# Designing an antibody Fv against the PH domain of docking protein 3

The binder covers a patch of β-strands and neighbouring loops on the PH domain of human docking protein 3. Exposed aromatic and aliphatic side chains lie among charged ones on this surface.

Target sequence: PIKDGILYQQHVKFGKKCWRKVWALLYAGGPSGVARLESWEVRDGGLGAAGDRSAGPGRRGERRVIRLADCVSVLPADGESCPRDTGAFLLTTTERSHLLAAQHRQAWMGPICQLAF

Starting Fv: VH: EVQLQESGPSLVKPSQTLSLTCSVTGDSRSLDFLSWIRKFPGNKLEYMGYIDFDGDTYYHPSLKSRISITRDTSKNQYYLQLNSVTTEDTATYYCASVNGTVWGAGTTVTVSS VL: DIVLTQSPATLSVTPGDSVSLSCRASQSVDPFLHWYQQKSHESPRLLIKYATSLVSGIPSRFSGSGSGTDFTLSINSVETEDFGMYFCQQWDPGLSTFGGGTKLEIK

Predicted starting complex, target first:
């Protein structure tokens, strides 16, 4: 991967917007596969959070993939409520939109744009 | 660029608390997690735990009752506290970024009477 | 907990030899397997991340391969500066463990 780190992904649970902390890997296309953003939910060994956040103690969550060939746009999402010390951006694919947040959103948005477009 | 440097006592008596500081210079926002790792005599590495940029912690289960990792963002410092030490806690202690790209120089701590 | 088993424990070679170091995980760790070098009196140095990705600044004679539970670090034509300890690490958000290490030493 050409970039890794923490992102936050917004999801709606029981009508409420929540931020899910994920570890993300950004791949340029090549022998390892297509250009893509992979992510896993960050967990701890004693997690007891409501909802289905953990496969088990001390285990990483299920892998999720956004193929960059499917991306339509990557835009800042100013005005969104987001985790402390982060900035939000909206990654839209042909199938749906992904609202993400990062400490340094341009460090993610730039490479994603270069790979997708 | 970010640089890490550990500091603290080199000798601690059994049953006391080991306290170490990891000082960060450069852009600390490039650290997603700050980890503490130790290397025992005999070249065995143990991952002790981490604290991320928003303050969430994770600790190795064998240390969970004795360990605390904290930070002071205004000073760009991270802290390791290990309670009730024994001679088995004698090791070189490192702070490192979780992705392993940045490591401190390490500080050797001996636990002895 | 995930156990990483490194073999051999010690590997004695002459500079110029090519070598492979093994890391076996007790369960699948894909893609979260990383390789470090640690020379005497130095901090660990990341060589390979995510099983196969060579870290910027690491010589191209180093390479990583494998998936699932079986992983290999290869050094093509060992140089005198390569002698030292090599560790594999499983890491994802949550639990992290290190292998016991392989010592690469001059014959």
């Amino acid at each position: 991967p050409i970039k890794d780190g923490i992102l936050y992904q917004q999801h709606v649970k029981f009508g409420k917007k929540c931020w899910r902390k994920v570890w993300a890997l950004l791949y340029a296309g090549g022998p390892s596969g297509v250009a893509r953003l992979e992510s896993w939910e960050v967990r701890d060994g004693g997690l007891g959070a409501a909802g289905d956040r953990s496969a088990g103690p001390g285990r990483r969550g299920e892998r999720r993939v956004i193929r960059l060939a499917d991306c339509v746009s990557v835009l800042p999402a100013d005005g969104e409520s987001c985790p402390r010390d982060t900035g939000a951006f909206l990654l839209t694919t042909t199938e749906r939109s992904h609202l993400l947040a990062a400490q340094h959103r341009q460090a993610w948005m730039g490479p994603i744009c270069q790979l997708a477009f | 660029e970010v640089q890490l440097q550990e500091s603290g006592p080199s000798l601690v008596k059994p049953s006391q608390t080991l306290s170490l500081t990891c000082s960060v210079t450069g852009d600390s926002r490039s650290l997603d997690f700050l980890s503490w790792i130790r290397k025992f005599p005999g070249n065995k590495l143990e991952y002790m735990g981490y604290i991320d940029f928003d303050g969430d912690t994770y600790y190795h289960p064998s240390l969970k009752s004795r360990i605390s990792i904290t930070r002071d963002t205004s000073k760009n410092q991270y802290y390791l506290q290990l309670n009730s030490v024994t001679t088995e806690d004698t090791a070189t202690y490192y702070c490192a970024s979780v992705n392993g790209t940045v490591w401190g120089a390490g500080t050797t701590v001996t636990v002895s009477s | 907990d995930i156990v990483l088993t490194q073999s051999p424990a010690t590997l004695s070679v002459t500079p110029g030899d090519s070598v492979s170091l093994s890391c076996r995980a007790s369960q699948s760790v894909d893609p979260f397997l990383h390789w470090y070098q640690q020379k005497s009196h130095e901090s660990p140095r990341l060589l390979i991340k995510y099983a196969t990705s060579l870290v910027s600044g690491i010589p191209s004679r180093f390479s990583g391969s494998g998936s699932g539970t079986d992983f290999t670090l290869s050094i093509n034509s060992v140089e005198t500066e390569d002698f030292g300890m090599y560790f594999c690490q499983q890491w994802d958000p949550g639990l992290s463990t290190f292998g016991g290490g392989t010592k690469l030493e001059i014959k």

HC and LC mark the binder's heavy and light chains, and residues without either label belong to the target. Numbering runs sequentially along each chain rather than following an antibody scheme. Nothing here is measured in a laboratory: structures and effects on binding are all computed.

Initially, both chains gather around W23. The HC loops also cover I6, Y8 and K21, while the LC loops reach D4, L25, W40 and R60. Each step makes replacements in the reference, the best design so far, beginning with the starting Fv.

## Step 1: HC F53->H + LC D92->Q

HC F53, in CDR-H2, rests against I6, Y8 and Q103. LC D92, in CDR-L3, forms a salt bridge with R60.

Predicted affinity holds about level, and neither replacement is kept. The histidine gives up I6 but hydrogen-bonds to Y8, while the glutamine still touches R60 without pairing charges. The salt bridge may be worth little, or gains and losses may cancel.

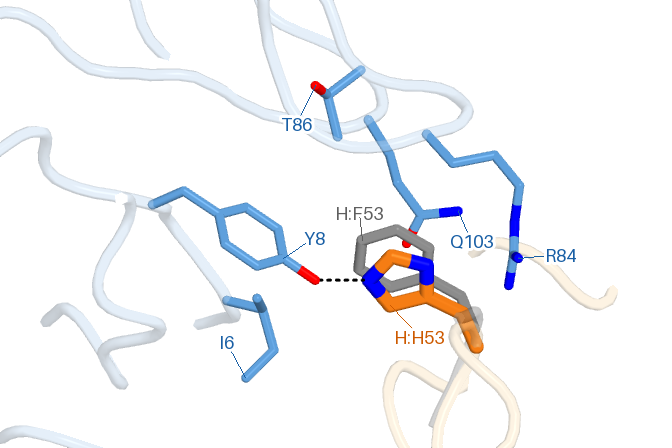
HC F53->H near target I6, Y8 and Q103, with the old side chain gray, the new one orange and target residues blue. Throughout, dashed lines are the polar contacts of just the one model drawn; the description keeps to bonds found in a majority of the models.

## Step 2: HC N99->V + LC W91->F

HC N99, in CDR-H3, only grazes D4. LC W91, in CDR-L3, lies against W23.

There is little change in predicted affinity, so the reference stands. The valine brushes D4 and W23, and the phenylalanine preserves the contact with W23. A smaller aromatic ring seems sufficient there.

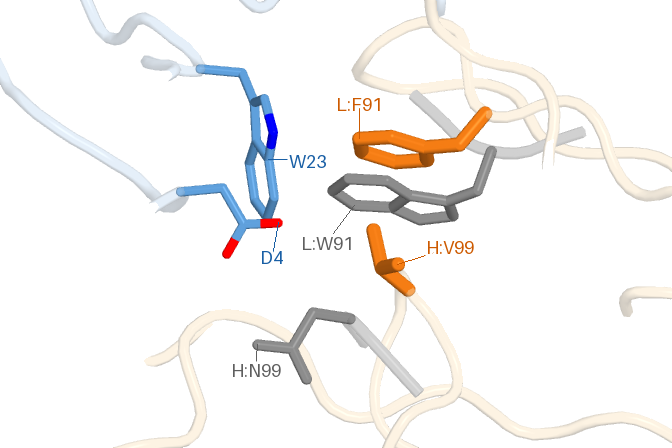
LC W91->F and HC N99->V beside target D4 and W23.

## Step 3: HC F33->L + LC L95->Q

HC F33, in CDR-H1, contacts I6 and W23, whereas LC L95 hardly reaches G58.

Predicted affinity rises, and both replacements enter the reference. The leucine stays on W23, and the glutamine remains peripheral. Nearby, HC D32 leaves W23 and hydrogen-bonds to Q103, while the backbones of HC R29 and HC L31 bond to H104 and Q103, respectively. A smaller side chain may let CDR-H1 settle against the target, although the two replacements are not tested separately.

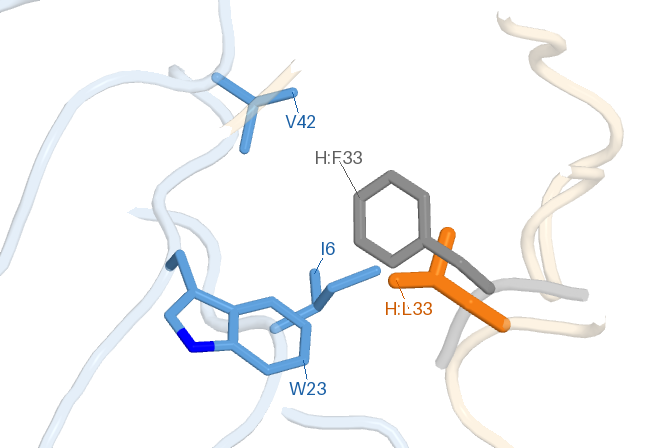
HC F33->L among target I6, W23 and V42.

## Step 4: HC R29->K + HC F53->Y + LC W91->L

HC R29 leans on H104 and bonds to it through its backbone. HC F53 touches I6, Y8, T86 and Q103, and LC W91 meets W23.

Predicted affinity falls sharply, and the set is discarded. The binder shifts, though the lysine retains H104. The tyrosine hydrogen-bonds to Q103 but loses T86, while HC L31 loses its bond to Q103 and HC D32 lets go of I6. The leucine leaves W23 and makes a backbone bond to R60. Either the lost aromatic contact or the disturbed CDR-H1 could be responsible.

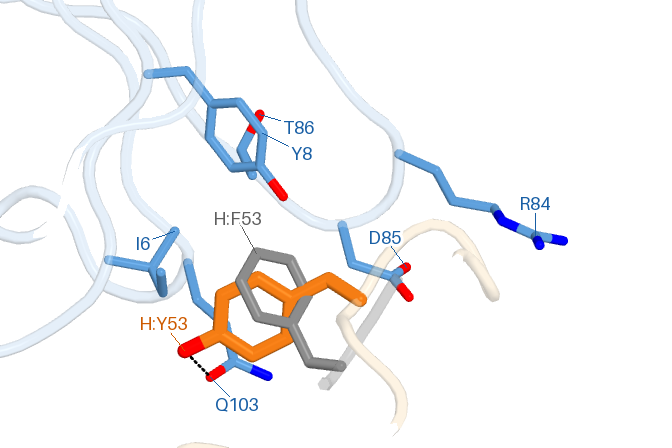
HC F53->Y surrounded by target I6, Y8, T86 and Q103.

## Step 5: HC F53->N + LC Y50->K

HC F53 covers the patch around I6 and Y8. LC Y50, in CDR-L2, lies against P1, D4 and L25 and hydrogen-bonds to D4 and W23.

The result is a steep fall in predicted affinity, and the reference is retained. No reliable binding arrangement emerges, so new contacts cannot be read. Removing a well-seated ring from each chain plausibly costs too much contact surface.

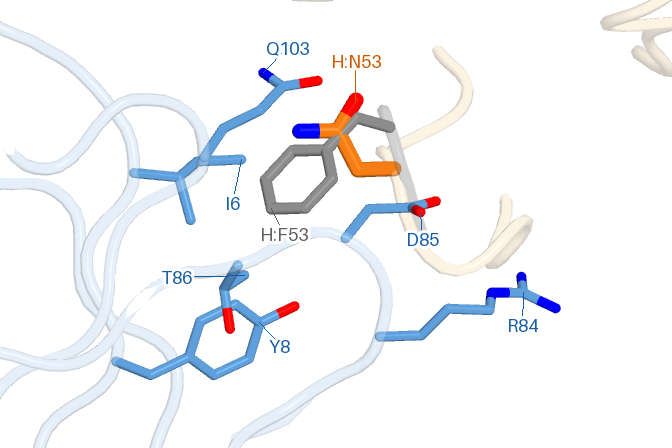
HC F53->N laid onto the reference pose near target I6, Y8 and Q103.

## Step 6: HC N99->V + LC P31->K

HC N99 sits at the fringe of D4, and LC P31, in CDR-L1, touches W40.

Predicted affinity rises, making this pair part of the reference. In an adjusted pose, the lysine keeps W40, hydrogen-bonds to Y27 and forms a salt bridge with E38, despite the nearby positive charge of R36. The backbone bond from HC R29 moves from H104 to Q103. The valine again makes only glancing contact and brought no evident gain in step 2, so the lysine is the likelier contributor.

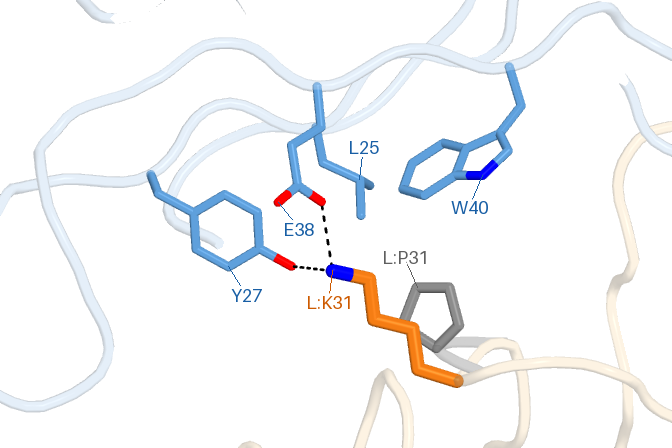
LC P31->K beside target Y27, E38 and W40.

## Step 7: HC R29->I + LC K31->F + LC G94->E

HC R29 engages Q103 and H104, LC K31 engages Y27, E38 and W40, and LC G94 skims V42 and R43.

This time predicted affinity falls, and nothing is carried forward. The pose moves, and the isoleucine finds no lasting partner. The phenylalanine meets L25 and W40 but cannot reproduce the lysine's polar bonds. The glutamate gains a salt bridge with R43, apparently too little to offset these losses.

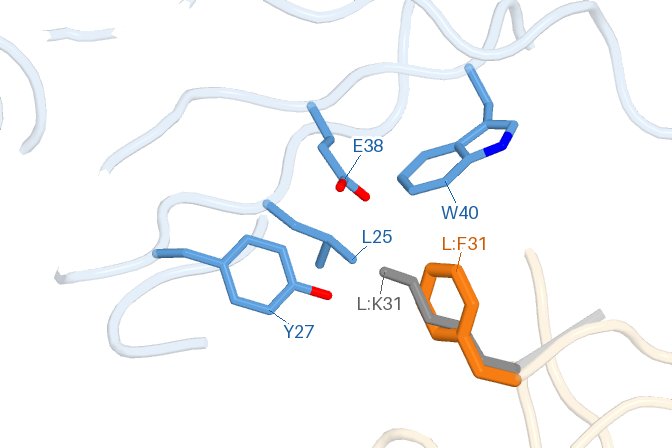
LC K31->F near target L25, Y27, E38 and W40.

## Step 8: LC D30->S + LC F32->L + LC P93->V

LC D30 lightly touches W40 and R60, and LC F32 rests on W40. LC P93 contacts W23 and shares a backbone hydrogen bond with R43.

Predicted affinity falls a long way, leaving the reference in place. The serine grazes W40 and the leucine still lies against it. The valine moves to W40 and V42, losing W23 and the bond to R43. Proline's rigidity may hold CDR-L3 in a useful shape, but the other replacements could share the blame.

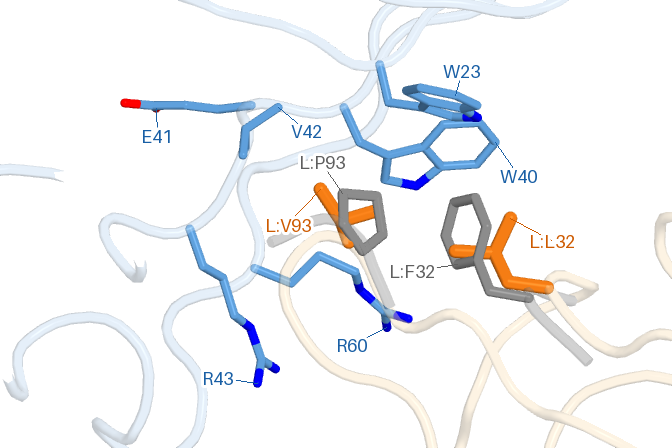
LC P93->V and LC F32->L near target W23, W40, V42 and R43.

## Step 9: HC V99->N + LC S28->H + LC K31->S

HC V99 brushes D4 and W23, the LC S28 backbone bonds to R60, and LC K31 reaches Y27, E38 and W40.

A fall in predicted affinity rules out the set. The asparagine remains marginal, and the histidine preserves the backbone bond. The serine has no stable contact, and a new salt bridge between LC D30 and R60 does not make up the difference. As in step 7, losing the lysine's reach and charge is a likely cause.

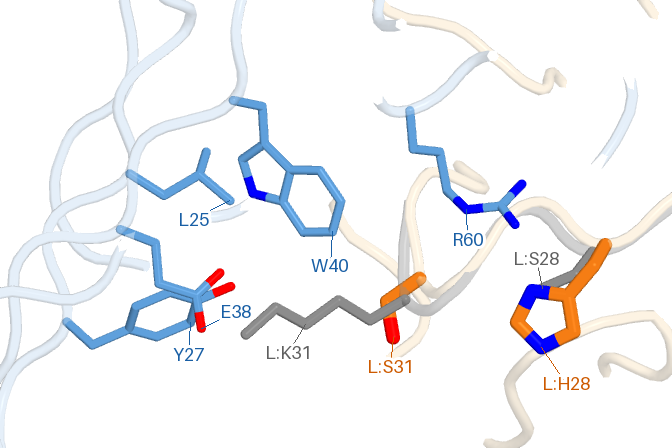
LC K31->S and LC S28->H with target Y27, E38, W40 and R60.

## Step 10: HC D32->L + HC F53->Y

HC D32 rests on I6 and hydrogen-bonds to both the I6 backbone and Q103. HC F53 adjoins the same residues, along with Y8 and T86.

Predicted affinity falls heavily, and both replacements are dropped. The leucine, whose side chain cannot hydrogen-bond, only skims G5, I6 and Q103. The tyrosine again loses T86, and the backbones of HC R29 and HC L31 release Q103. The polar network anchoring CDR-H1 appears to unravel, though either replacement might trigger this.

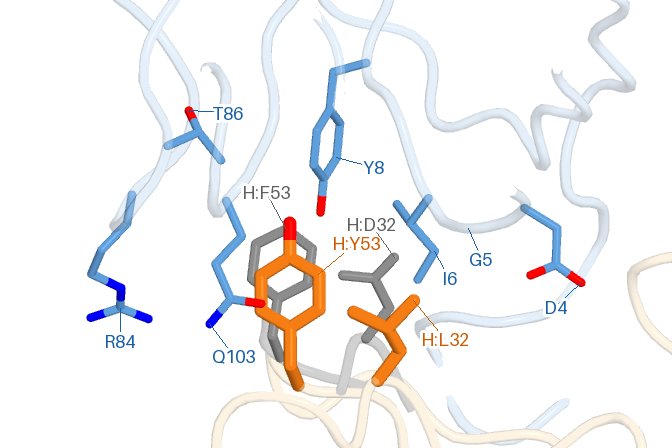
HC F53->Y and HC D32->L around target I6, Y8, T86 and Q103.

## Step 11: HC D32->G + LC F32->Y + LC G94->S

HC D32 holds I6 and Q103, LC F32 meets W40, and LC G94 lies just within reach of V42 and R43.

The reference stays, because predicted affinity falls markedly. In a shifted pose, the tyrosine adds L25 and R60, and the serine bonds to the R43 backbone. However, the glycine makes no persistent contact, and the neighbouring backbone bonds to Q103 disappear again. The LC gains seem unable to compensate for a loosened CDR-H1.

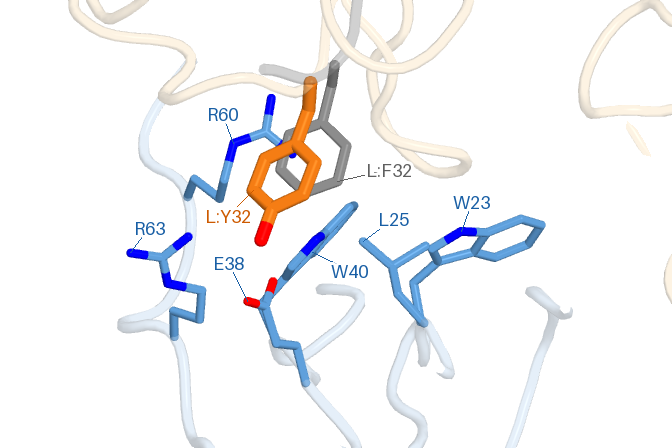
LC F32->Y among target L25, W40 and R60.

## Step 12: HC D32->Y + LC K31->V + LC Y50->V

HC D32 bonds to I6 and Q103, LC K31 to Y27 and E38, and LC Y50 to D4 and W23.

Predicted affinity falls far below that of the reference, which is kept. The binder cannot be placed with confidence. Disrupting these separate polar anchors together is a plausible cause, but their shares are unknown.

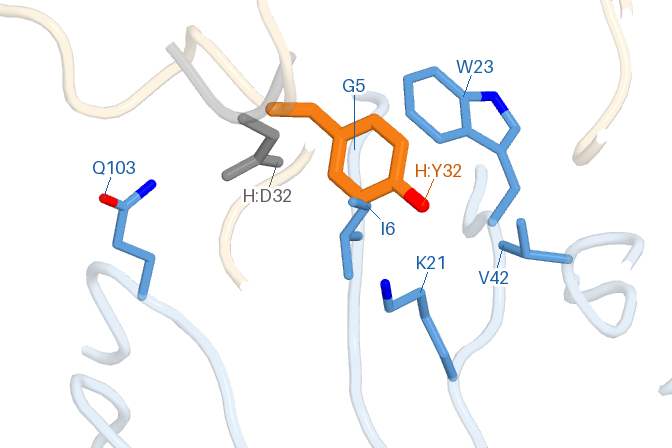
HC D32->Y laid onto the reference pose near target I6, W23 and Q103.

## Step 13: HC D32->Y + HC Y50->E + LC Y50->E

HC D32 grips I6 and Q103, and HC Y50 only brushes V42. LC Y50 spans P1, D4, W23 and L25.

A large fall in predicted affinity excludes these replacements, and the pose is again uncertain. Tyrosine may be too bulky for the aspartate's place, while glutamate at LC 50 would bring a negative charge toward the acidic D4.

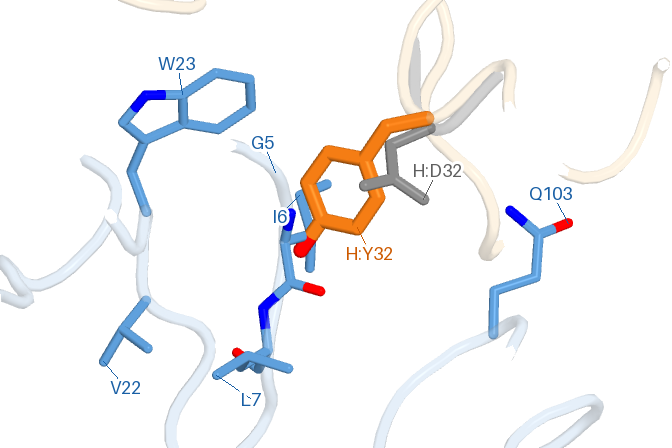
HC D32->Y overlaid on the reference pose beside target G5, I6 and Q103.

## Step 14: HC D56->S + LC Y50->R

HC D56, in CDR-H2, forms a salt bridge with K21. LC Y50 combines contact with P1 and L25 with hydrogen bonds to D4 and W23.

Predicted affinity falls steeply, so neither is adopted. The serine scarcely reaches K21. The arginine keeps P1 and L25 and forms a salt bridge with D4, but loses the bond to W23. Complementary charge may be a poor substitute for tyrosine's shape, although the loss at K21 clouds the comparison.

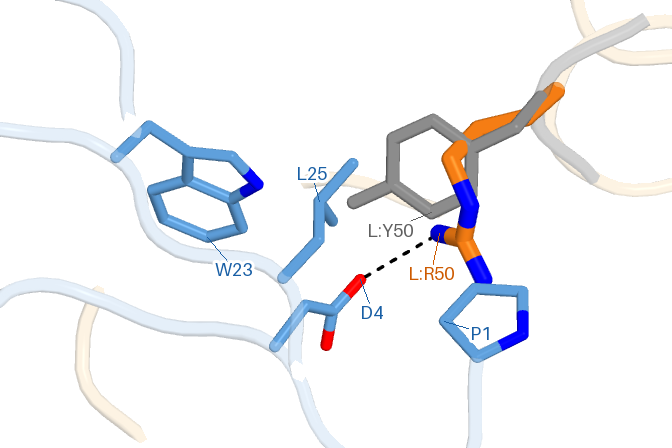
LC Y50->R next to target P1, D4, W23 and L25.

## Step 15: HC T57->H + LC Y50->H

HC T57 makes slight contact with G45, while LC Y50 bonds to D4 and W23 and covers P1 and L25.

The pair is rejected after a pronounced fall in predicted affinity. HC H57 has no consistent partner. LC H50 keeps P1 and L25 but makes neither hydrogen bond. Since the threonine was peripheral, the likelier explanation is that histidine cannot reach where the tyrosine hydroxyl does.

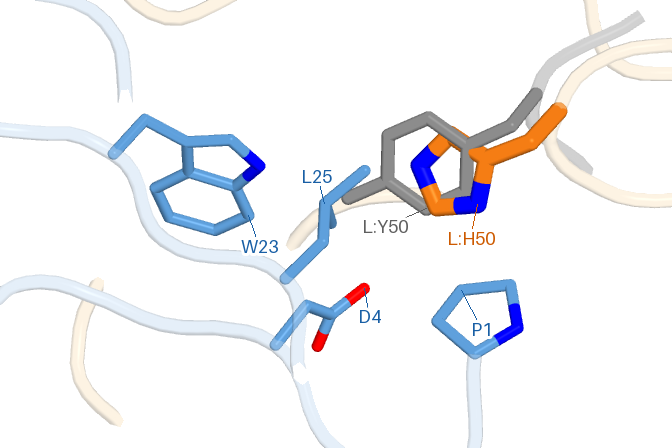
LC Y50->H with target P1, D4, W23 and L25.

## Step 16: HC Y50->N + LC S28->P

HC Y50 grazes V42, and LC S28 makes a backbone hydrogen bond to R60.

Predicted affinity is essentially unchanged, as is the reference. Neither new residue holds a contact, but the pose shifts and LC D92 picks up L47. The old contacts may be minor, or the new one may balance them.

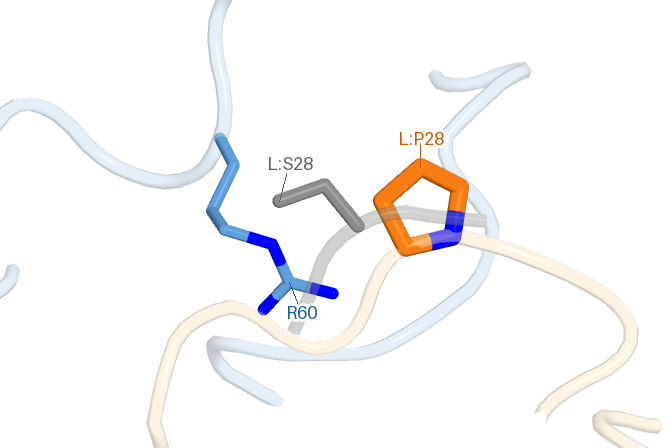
LC S28->P near target R60.

## Step 17: HC D54->L + HC D56->Y + LC W91->F

HC D54 and HC D56 both form salt bridges with K21, and HC D54 also hydrogen-bonds to Y8. LC W91 contacts W23.

Predicted affinity rises, and all three replacements join the reference. The leucine settles against L47 and R84, bonding to R84 through its backbone, and the tyrosine covers G46 and L47. HC Y50 gains a hydrogen bond to D44, while the phenylalanine keeps W23, as in step 2. With HC D52 still paired to K21, the other aspartates were perhaps redundant, and burying loop surface may be worth more. No single replacement can be credited.

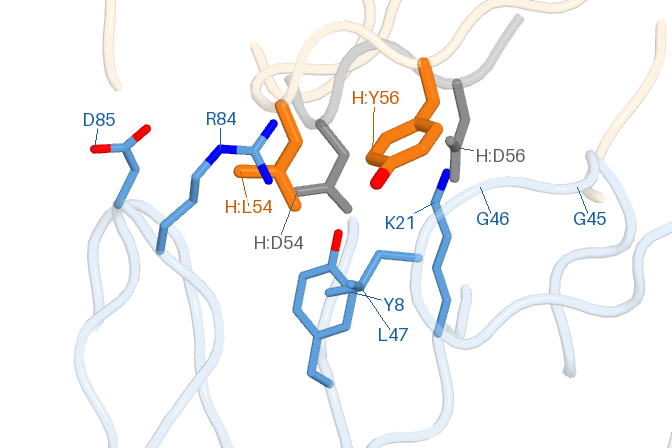
HC D54->L and HC D56->Y near target K21, G46, L47 and R84.

## Step 18: HC D52->F + HC Y56->V + LC D30->N

HC D52 pairs with K21, though it lies near the like-charged D44. HC Y56 covers G46 and L47, and LC D30 touches W40.

Predicted affinity falls drastically, and the reference is kept. No dependable pose is found. Removing the remaining salt bridge to K21 while shrinking the side chain against L47 could explain the loss.

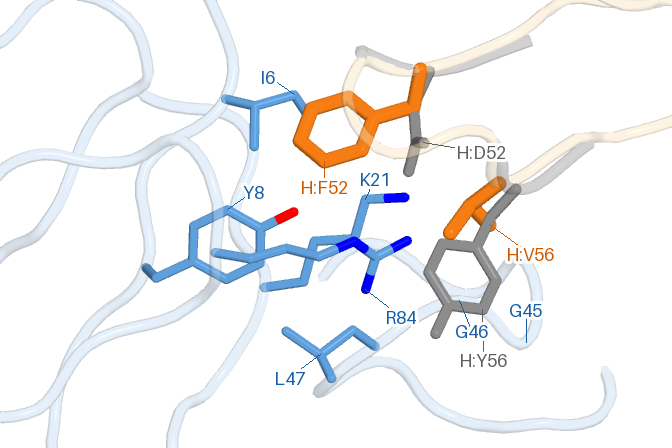
HC D52->F and HC Y56->V laid onto the reference pose near target K21, G46 and L47.

## The final design and what the target wants

The best design comes from step 17, with a confidently modelled interface and predicted affinity far above the start. It carries HC F33->L + HC D54->L + HC D56->Y + HC N99->V + LC P31->K + LC W91->F + LC L95->Q.

Final Fv: VH: EVQLQESGPSLVKPSQTLSLTCSVTGDSRSLDLLSWIRKFPGNKLEYMGYIDFLGYTYYHPSLKSRISITRDTSKNQYYLQLNSVTTEDTATYYCASVVGTVWGAGTTVTVSS VL: DIVLTQSPATLSVTPGDSVSLSCRASQSVDKFLHWYQQKSHESPRLLIKYATSLVSGIPSRFSGSGSGTDFTLSINSVETEDFGMYFCQQFDPGQSTFGGGTKLEIK

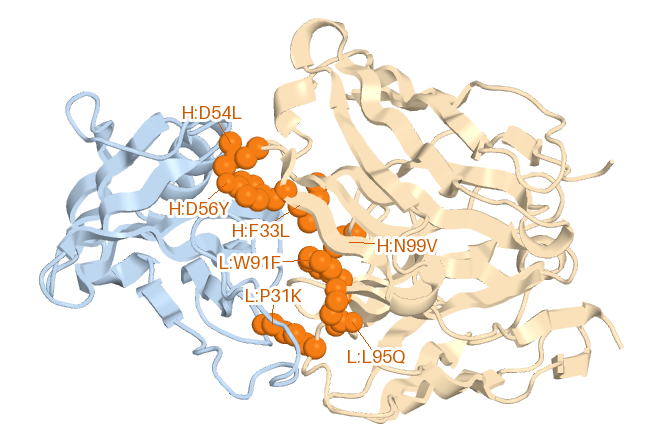
The final complex, with the target pale blue, the binder pale orange and side chains that differ from the start as orange spheres.

The predictions favor nonpolar contact around W23, supplied by HC L33, HC V98, LC F91 and LC P93, with LC F32 on W40. They also favor a ring without an added hydroxyl at HC 53, against I6 and Y8, and substantial hydrophobic or aromatic side chains at HC 54 and HC 56, against L47.

Around these contacts, the preferred polar groups are specific. The short carboxylate of HC D32 bonds to the I6 backbone and Q103, and LC Y50 bonds to D4 and W23. The long, positive LC K31 reaches Y27 and E38, while HC D52 supplies a negative partner for K21.

Because replacements always come in groups, individual assignments remain inferences. Still, the predictions argue against replacing HC D32 or LC Y50, removing the charge at LC 31, or leaving K21 unpaired. New salt bridges at the rim do not appear to repay the loss of these anchors.